# Nanobody design against bacterial nitrogen regulation protein NR(I)

Target, NR(I): MMKPLKILIVEDEAAIRRAMQRMLSRMGHEILLAANGEEAAQLLRSHTPDVILMDLRMPGMPGETLYHLIAGQYPKLKSRVIVMTGDPEAEEHYEWLELNQLPVLMKPFEFSQLEALLRALFAGQEEQEQQDNHQG

Starting nanobody, numbered sequentially along the chain: EVQLQESGGGLVQAGGSLRLSCAASGRISRHYVMGWFRQAPGKEREFVAEIKLGDGSTYYADSVKGRFTISRDNAKNTVYLQMNSLKPEDTAVYYCAARFVLSLVPDYWGQGTQVTVSS

Folding the sequences together gives this model.
Amino acid sequence: MMKPLKILIVEDEAAIRRAMQRMLSRMGHEILLAANGEEAAQLLRSHTPDVILMDLRMPGMPGETLYHLIAGQYPKLKSRVIVMTGDPEAEEHYEWLELNQLPVLMKPFEFSQLEALLRALFAGQEEQEQQDNHQG
Amino acid sequence: EVQLQESGGGLVQAGGSLRLSCAASGRISRHYVMGWFRQAPGKEREFVAEIKLGDGSTYYADSVKGRFTISRDNAKNTVYLQMNSLKPEDTAVYYCAARFVLSLVPDYWGQGTQVTVSS
Repeated sequence: MMKPLKILIVEDEAAIRRAMQRMLSRMGHEILLAANGEEAAQLLRSHTPDVILMDLRMPGMPGETLYHLIAGQYPKLKSRVIVMTGDPEAEEHYEWLELNQLPVLMKPFEFSQLEALLRALFAGQEEQEQQDNHQG
Repeated sequence: EVQLQESGGGLVQAGGSLRLSCAASGRISRHYVMGWFRQAPGKEREFVAEIKLGDGSTYYADSVKGRFTISRDNAKNTVYLQMNSLKPEDTAVYYCAARFVLSLVPDYWGQGTQVTVSS
């Protein structure tokens, strides 16, 4: 159905990080884990994920700072970032999210929402590739 | 948390009309999109229509364009789907959905209301 993705998860809570890894691995994806922005930056030096799921609120480097590092140093990845947040309407978050047009996965979320989000982002890519072969 | 309650479903003859309503409770704002999906027996759930609560802009699936109209009443946190020129192919359970404007998939779903169009 969906091709396997390489997914970087940036999440400081170990229980959440492990739960996401288990779920996404069962879907057939390859998972890279980072507990913070610095670990994520280090992984990006040697890995090229298809998508980055990052928590907006993290101790140390905020998600906004990590995104700008990604967009500056890895411009092909800037459109591959999904923000995880429970409060996308907070004043400092909404304006930044809107300016950058970043997709949001609203916390708390069910695993079906994460699956549907990945299909929405990457099934369109499969559709574009398949459109050379049929009308749909 | 947001709760969505649909109403207005029922049985109607082909060529007839129905109006669905979806009332939202909880914290919903102008930064949300509300809309409708439907699921016919044996088929996957499909998009029907949506409206941005902030500016009222709308988007429709091709299969309903020109026949269905989505509208909003922000004071009541309610959206409506006016369904005209109904066809048997429109028979489905209709689900209200809501999402934050930057969510790619619905964050909240209603329980659904049955629409049956007889020939």

All structures and binding effects here are computed estimates that only experiments could confirm.

Step 1. Replacing binder His31 with Arg, Phe100 with Tyr, Leu102 with Phe and Asp107 with Leu gave a far poorer predicted binder than the starting reference. Originally, His31 in CDR1 met target Glu89 and Tyr94, while the three CDR3 residues covered a largely nonpolar patch including target Tyr94, Leu97, Val104 and Met106. The variant could not be docked reliably, and no single replacement could be blamed.

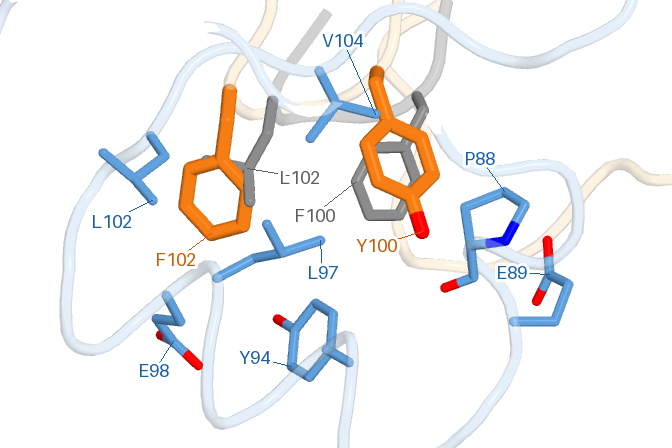
Leu102 to Phe and Phe100 to Tyr near target Tyr94, Leu97 and Val104, with old side chains gray, new ones orange and target residues blue. These views use one predicted model apiece and draw its polar contacts as dashes; the text goes by what most predictions agree on, which may be fewer bonds.

Step 2. Leu104 to Phe, in CDR3, made a poorer predicted binder. The leucine had rested against target Pro103, Leu117 and Leu121, whereas the variant had no dependable placement. A rigid ring may fit this hydrophobic spot badly.

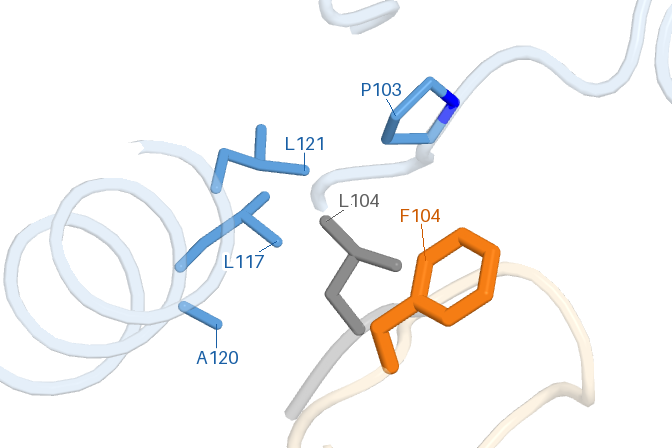
Leu104 to Phe beside target Pro103, Leu117 and Leu121.

Step 3. With His31 to Arg, Tyr59 to Asn and Leu104 to Ile, the design was a better predicted binder and became the reference. Arg31 traded a hydrogen bond to target Tyr94 for a salt bridge to target Glu89. Ile104 kept the leucine's partners, and position 59 in CDR2 made no lasting contact before or after. The charge pairing may have helped, but it was not tested alone.

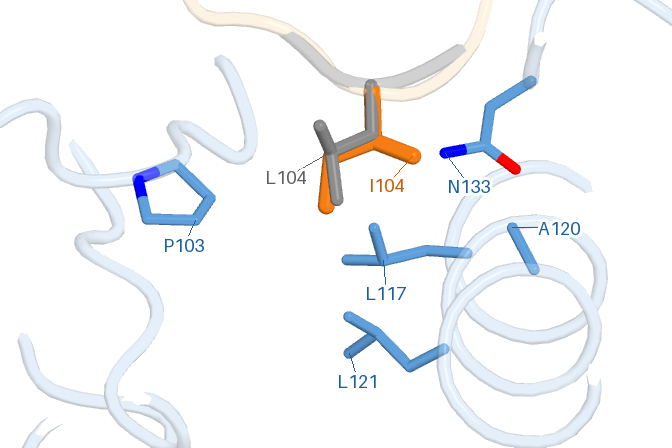
Leu104 to Ile among target Pro103, Leu117 and Leu121.

Step 4. Ile104 to Gln yielded a poorer predicted binder. Glutamine still reached target Leu117 and Leu121 but lost Pro103, and the binder's Arg31 salt bridge also disappeared. A polar amide probably suits these nonpolar neighbors less well than a branched hydrocarbon.

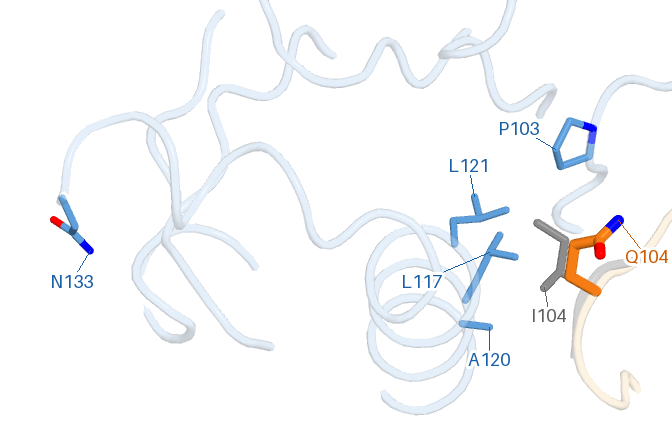
Ile104 to Gln near target Pro103, Leu117 and Leu121.

Step 5. Changing Tyr108 to Met in CDR3 also produced a poorer predicted binder. The tyrosine had only grazed target Met106, and methionine made no stable contact. Binder Leu102 picked up target Tyr94, while binder Arg31 lost its salt bridge. The tyrosine may support the loop's shape, since its direct contact explained little.

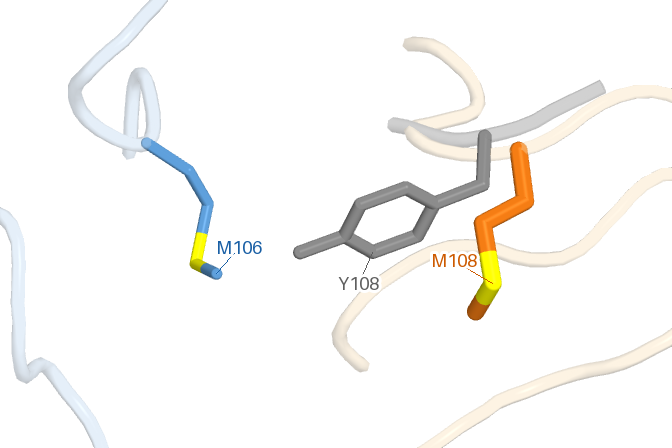
Tyr108 to Met beside target Met106.

Step 6. Val101 to Lys, in CDR3, gave a better predicted binder and was carried forward. Valine had scarcely reached target Tyr94, but lysine hydrogen-bonded to it and formed a salt bridge with target Glu98. The backbone of binder Pro106 also gained a hydrogen bond to target Gln113. A long, positive side chain seemed well matched to this acidic stretch of helix.

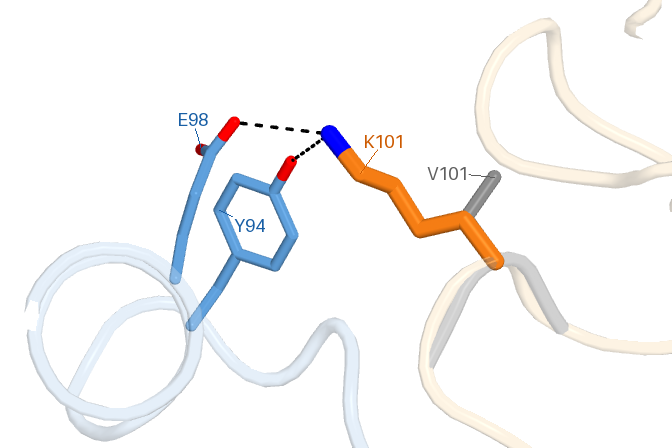
Val101 to Lys with target Tyr94 and Glu98.

Step 7. The combination of Arg31 to Lys, Phe100 to Ile, Leu102 to Gln and Ser103 to Pro was a far poorer predicted binder, with no trustworthy pose. In the reference, binder Phe100 and Leu102 both lay against target Val104, and Leu102 bonded to it backbone to backbone. Lost hydrophobic surface or a proline distorting that pairing could have been responsible.

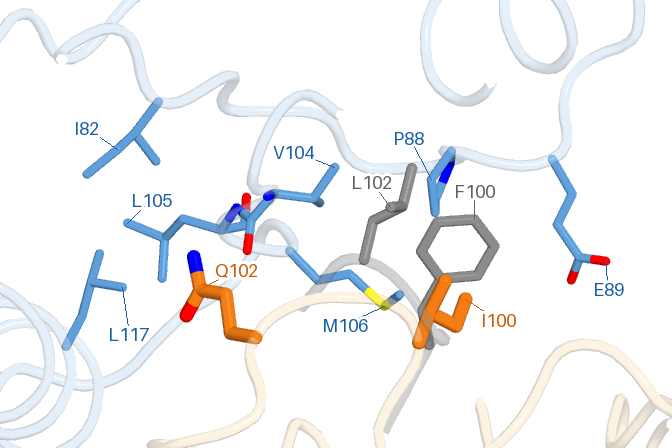
Leu102 to Gln and Phe100 to Ile, overlaid on the earlier design's pose, near target Pro88, Val104 and Met106.

Step 8. Arg31 to Tyr, Tyr32 to Phe, Lys101 to Arg and Tyr108 to Arg together made a far poorer predicted binder. Arg101 kept the lysine's bonds, and Phe32 settled against target Met106. However, Tyr31 could not form the salt bridge to target Glu89, Arg108 left target Met106, and binder Leu102 lost target Gln101. These losses may have added up.

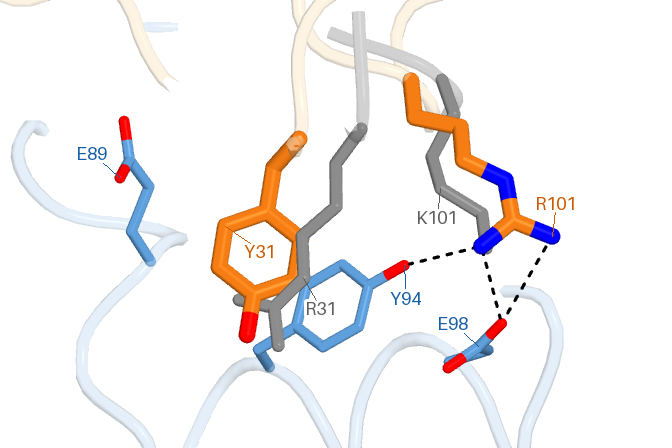
Arg31 to Tyr and Lys101 to Arg near target Glu89, Tyr94 and Glu98.

Step 9. Phe100 to Trp gave a comparable predicted binder, so the reference stayed. Tryptophan kept the contacts with target Pro88, Glu89, Tyr94, Val104 and Met106, reached Leu97 and hydrogen-bonded to Glu89. Binder Leu102, though, stopped packing against target Val104, which may have offset the gains.

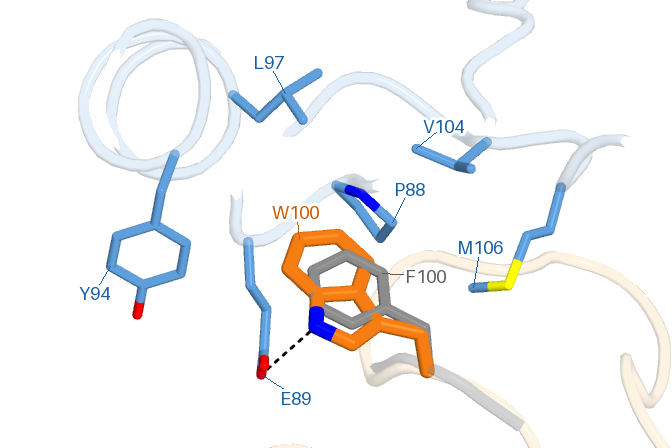
Phe100 to Trp among target Pro88, Glu89, Tyr94, Leu97, Val104 and Met106.

Step 10. A better predicted binder came from Ser29 to Thr, Arg31 to His, Phe100 to Trp and Leu102 to Tyr, and all were kept. Thr29 in CDR1 added packing to its hydrogen bond with target Glu89, and His31 gave up the salt bridge for a hydrogen bond to target Tyr94. Trp100 again reached target Leu97, which position 102 now left. Tyr102 hydrogen-bonded to target Glu98 and Gln101 and preserved the backbone pairing. Since tryptophan alone had been neutral, the gain apparently required one or more of the accompanying replacements.

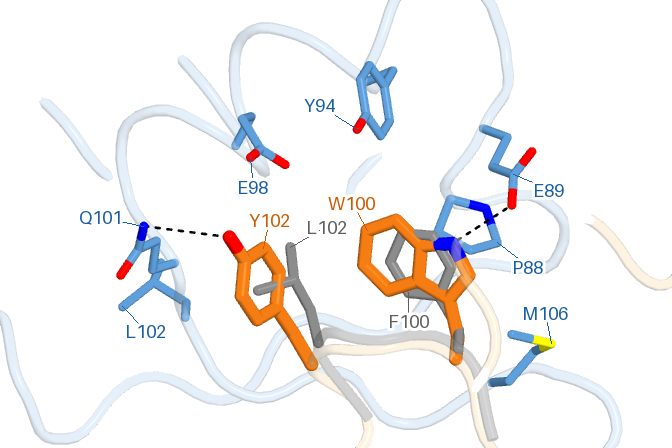
Phe100 to Trp and Leu102 to Tyr near target Glu89, Tyr94, Glu98 and Gln101.

Step 11. Val105 to Ala, in CDR3, left a far poorer predicted binder. Valine had nestled against target Ala116 and Leu117, while alanine held neither, and binder Asp107 lost its hydrogen bond to target Gln113. The valine's two methyl groups probably helped anchor the loop on this helix.

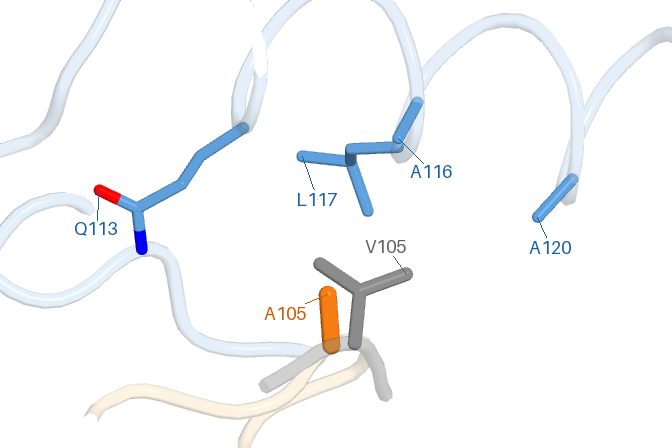
Val105 to Ala facing target Gln113, Ala116 and Leu117.

Step 12. The variant with Thr29 to Lys, Tyr32 to Trp, Asp107 to Thr and Tyr108 to Phe was a far poorer predicted binder. Lys29 lost the hydrogen bond to target Glu89, although Trp32 formed one, and Thr107 bonded to target Gln113 only through its backbone. Trp32 and Phe108 leaned on target Met106, while binder positions 100 and 107 no longer did. The new rings may have displaced more useful contacts.

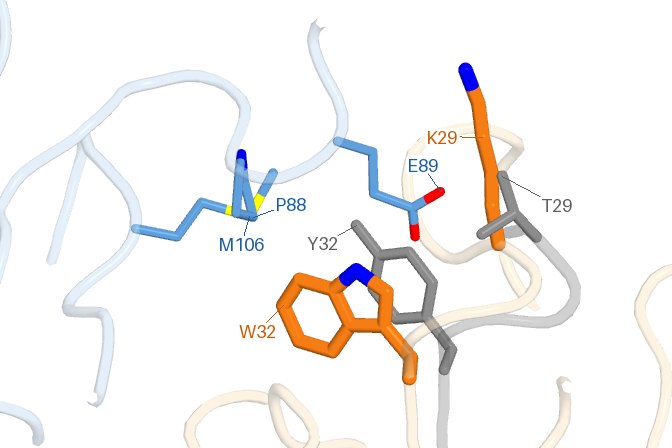
Tyr32 to Trp and Thr29 to Lys near target Pro88, Glu89 and Met106.

Step 13. Tyr102 to Phe was an equally good predicted binder, or nearly so, and was not adopted. The hydrogen bonds to target Glu98 and Gln101 vanished, but packing on Gln101 and the backbone pairing with target Val104 remained. The hydroxyl therefore seemed to contribute little.

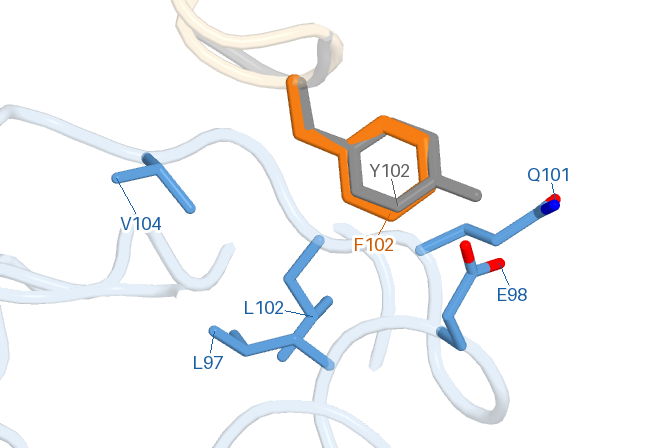
Tyr102 to Phe beside target Glu98, Gln101 and Val104.

Step 14. Tyr102 to Ser resulted in a far poorer predicted binder. Serine kept the backbone pairing and bonded to the backbone of target Leu102, but lost target Glu98 and Gln101. Binder His31 and Trp100 also lost interactions with target Glu89, and Trp100 left target Leu97. Read alongside step 13, this suggested that bulk at this position steadies the surrounding interface.

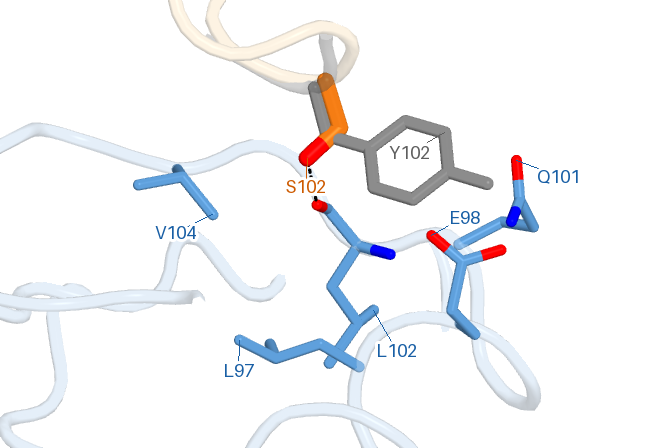
Tyr102 to Ser near target Leu97, Gln101, Leu102 and Val104.

Step 15. Combining Thr29 to Ser, Trp100 to Phe and Tyr102 to Pro gave a far poorer predicted binder. Ser29 switched from target Glu89 to Glu91, Phe100 lost target Pro88 and Glu89, and Pro102 moved from target Gln101 onto Tyr94 and Val104. Ser29 and Phe100 had both been tolerated earlier, making proline the likeliest cause of the rearrangement, though it was not isolated.

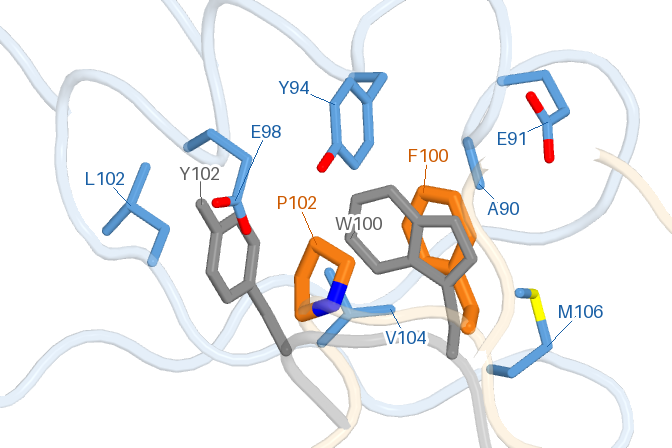
Trp100 to Phe and Tyr102 to Pro near target Ala90, Tyr94 and Val104.

Step 16. Thr29 to Ile, Tyr102 to His and Ser103 to Leu made a far poorer predicted binder, for which no convincing complex emerged. Isoleucine lacks the hydroxyl that had bonded to target Glu89, histidine is smaller than the ring that had covered target Gln101, and leucine added bulk beside target Val104. Their separate effects were unresolved.

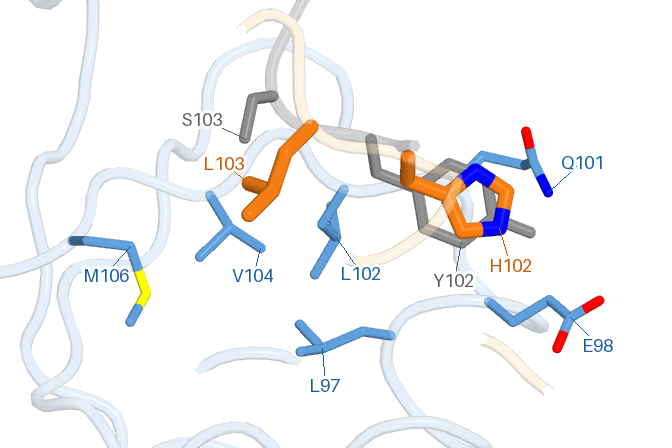
Tyr102 to His and Ser103 to Leu near target Gln101, Val104 and Met106.

The best design came from step 10 and differed from the start at Thr29, Asn59, Trp100, Lys101, Tyr102 and Ile104. It was a far better predicted binder, although its modelled interface was only moderately confident.

Final sequence: EVQLQESGGGLVQAGGSLRLSCAASGRITRHYVMGWFRQAPGKEREFVAEIKLGDGSTNYADSVKGRFTISRDNAKNTVYLQMNSLKPEDTAVYYCAARWKYSIVPDYWGQGTQVTVSS

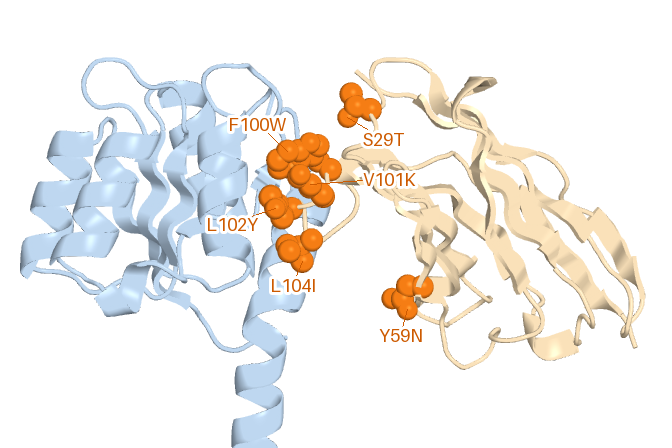
The final complex, with the target pale blue, the binder pale orange and side chains that differ from the start as orange spheres.

The predictions favored an interface carried by CDR3. That meant Phe or Trp at binder position 100 over the patch around target Tyr94 and Val104, and a positive side chain at 101 reaching target Glu98. Position 102 suited a bulky residue such as Tyr or Phe, with its backbone paired to target Val104. Branched hydrocarbons, Ile or Leu at 104 and Val at 105, suited the surface around target Leu117. In CDR1, Ser or Thr at 29 and His or Arg at 31 engaged target Glu89, and Arg27 paired with target Asp87 in the final model.

The predictions argued against shrinking binder residues 102 or 105, placing Phe or Gln at 104, and changing Tyr108 to Met. Proline at 102 or 103 was also suspect, although it appeared only alongside other replacements.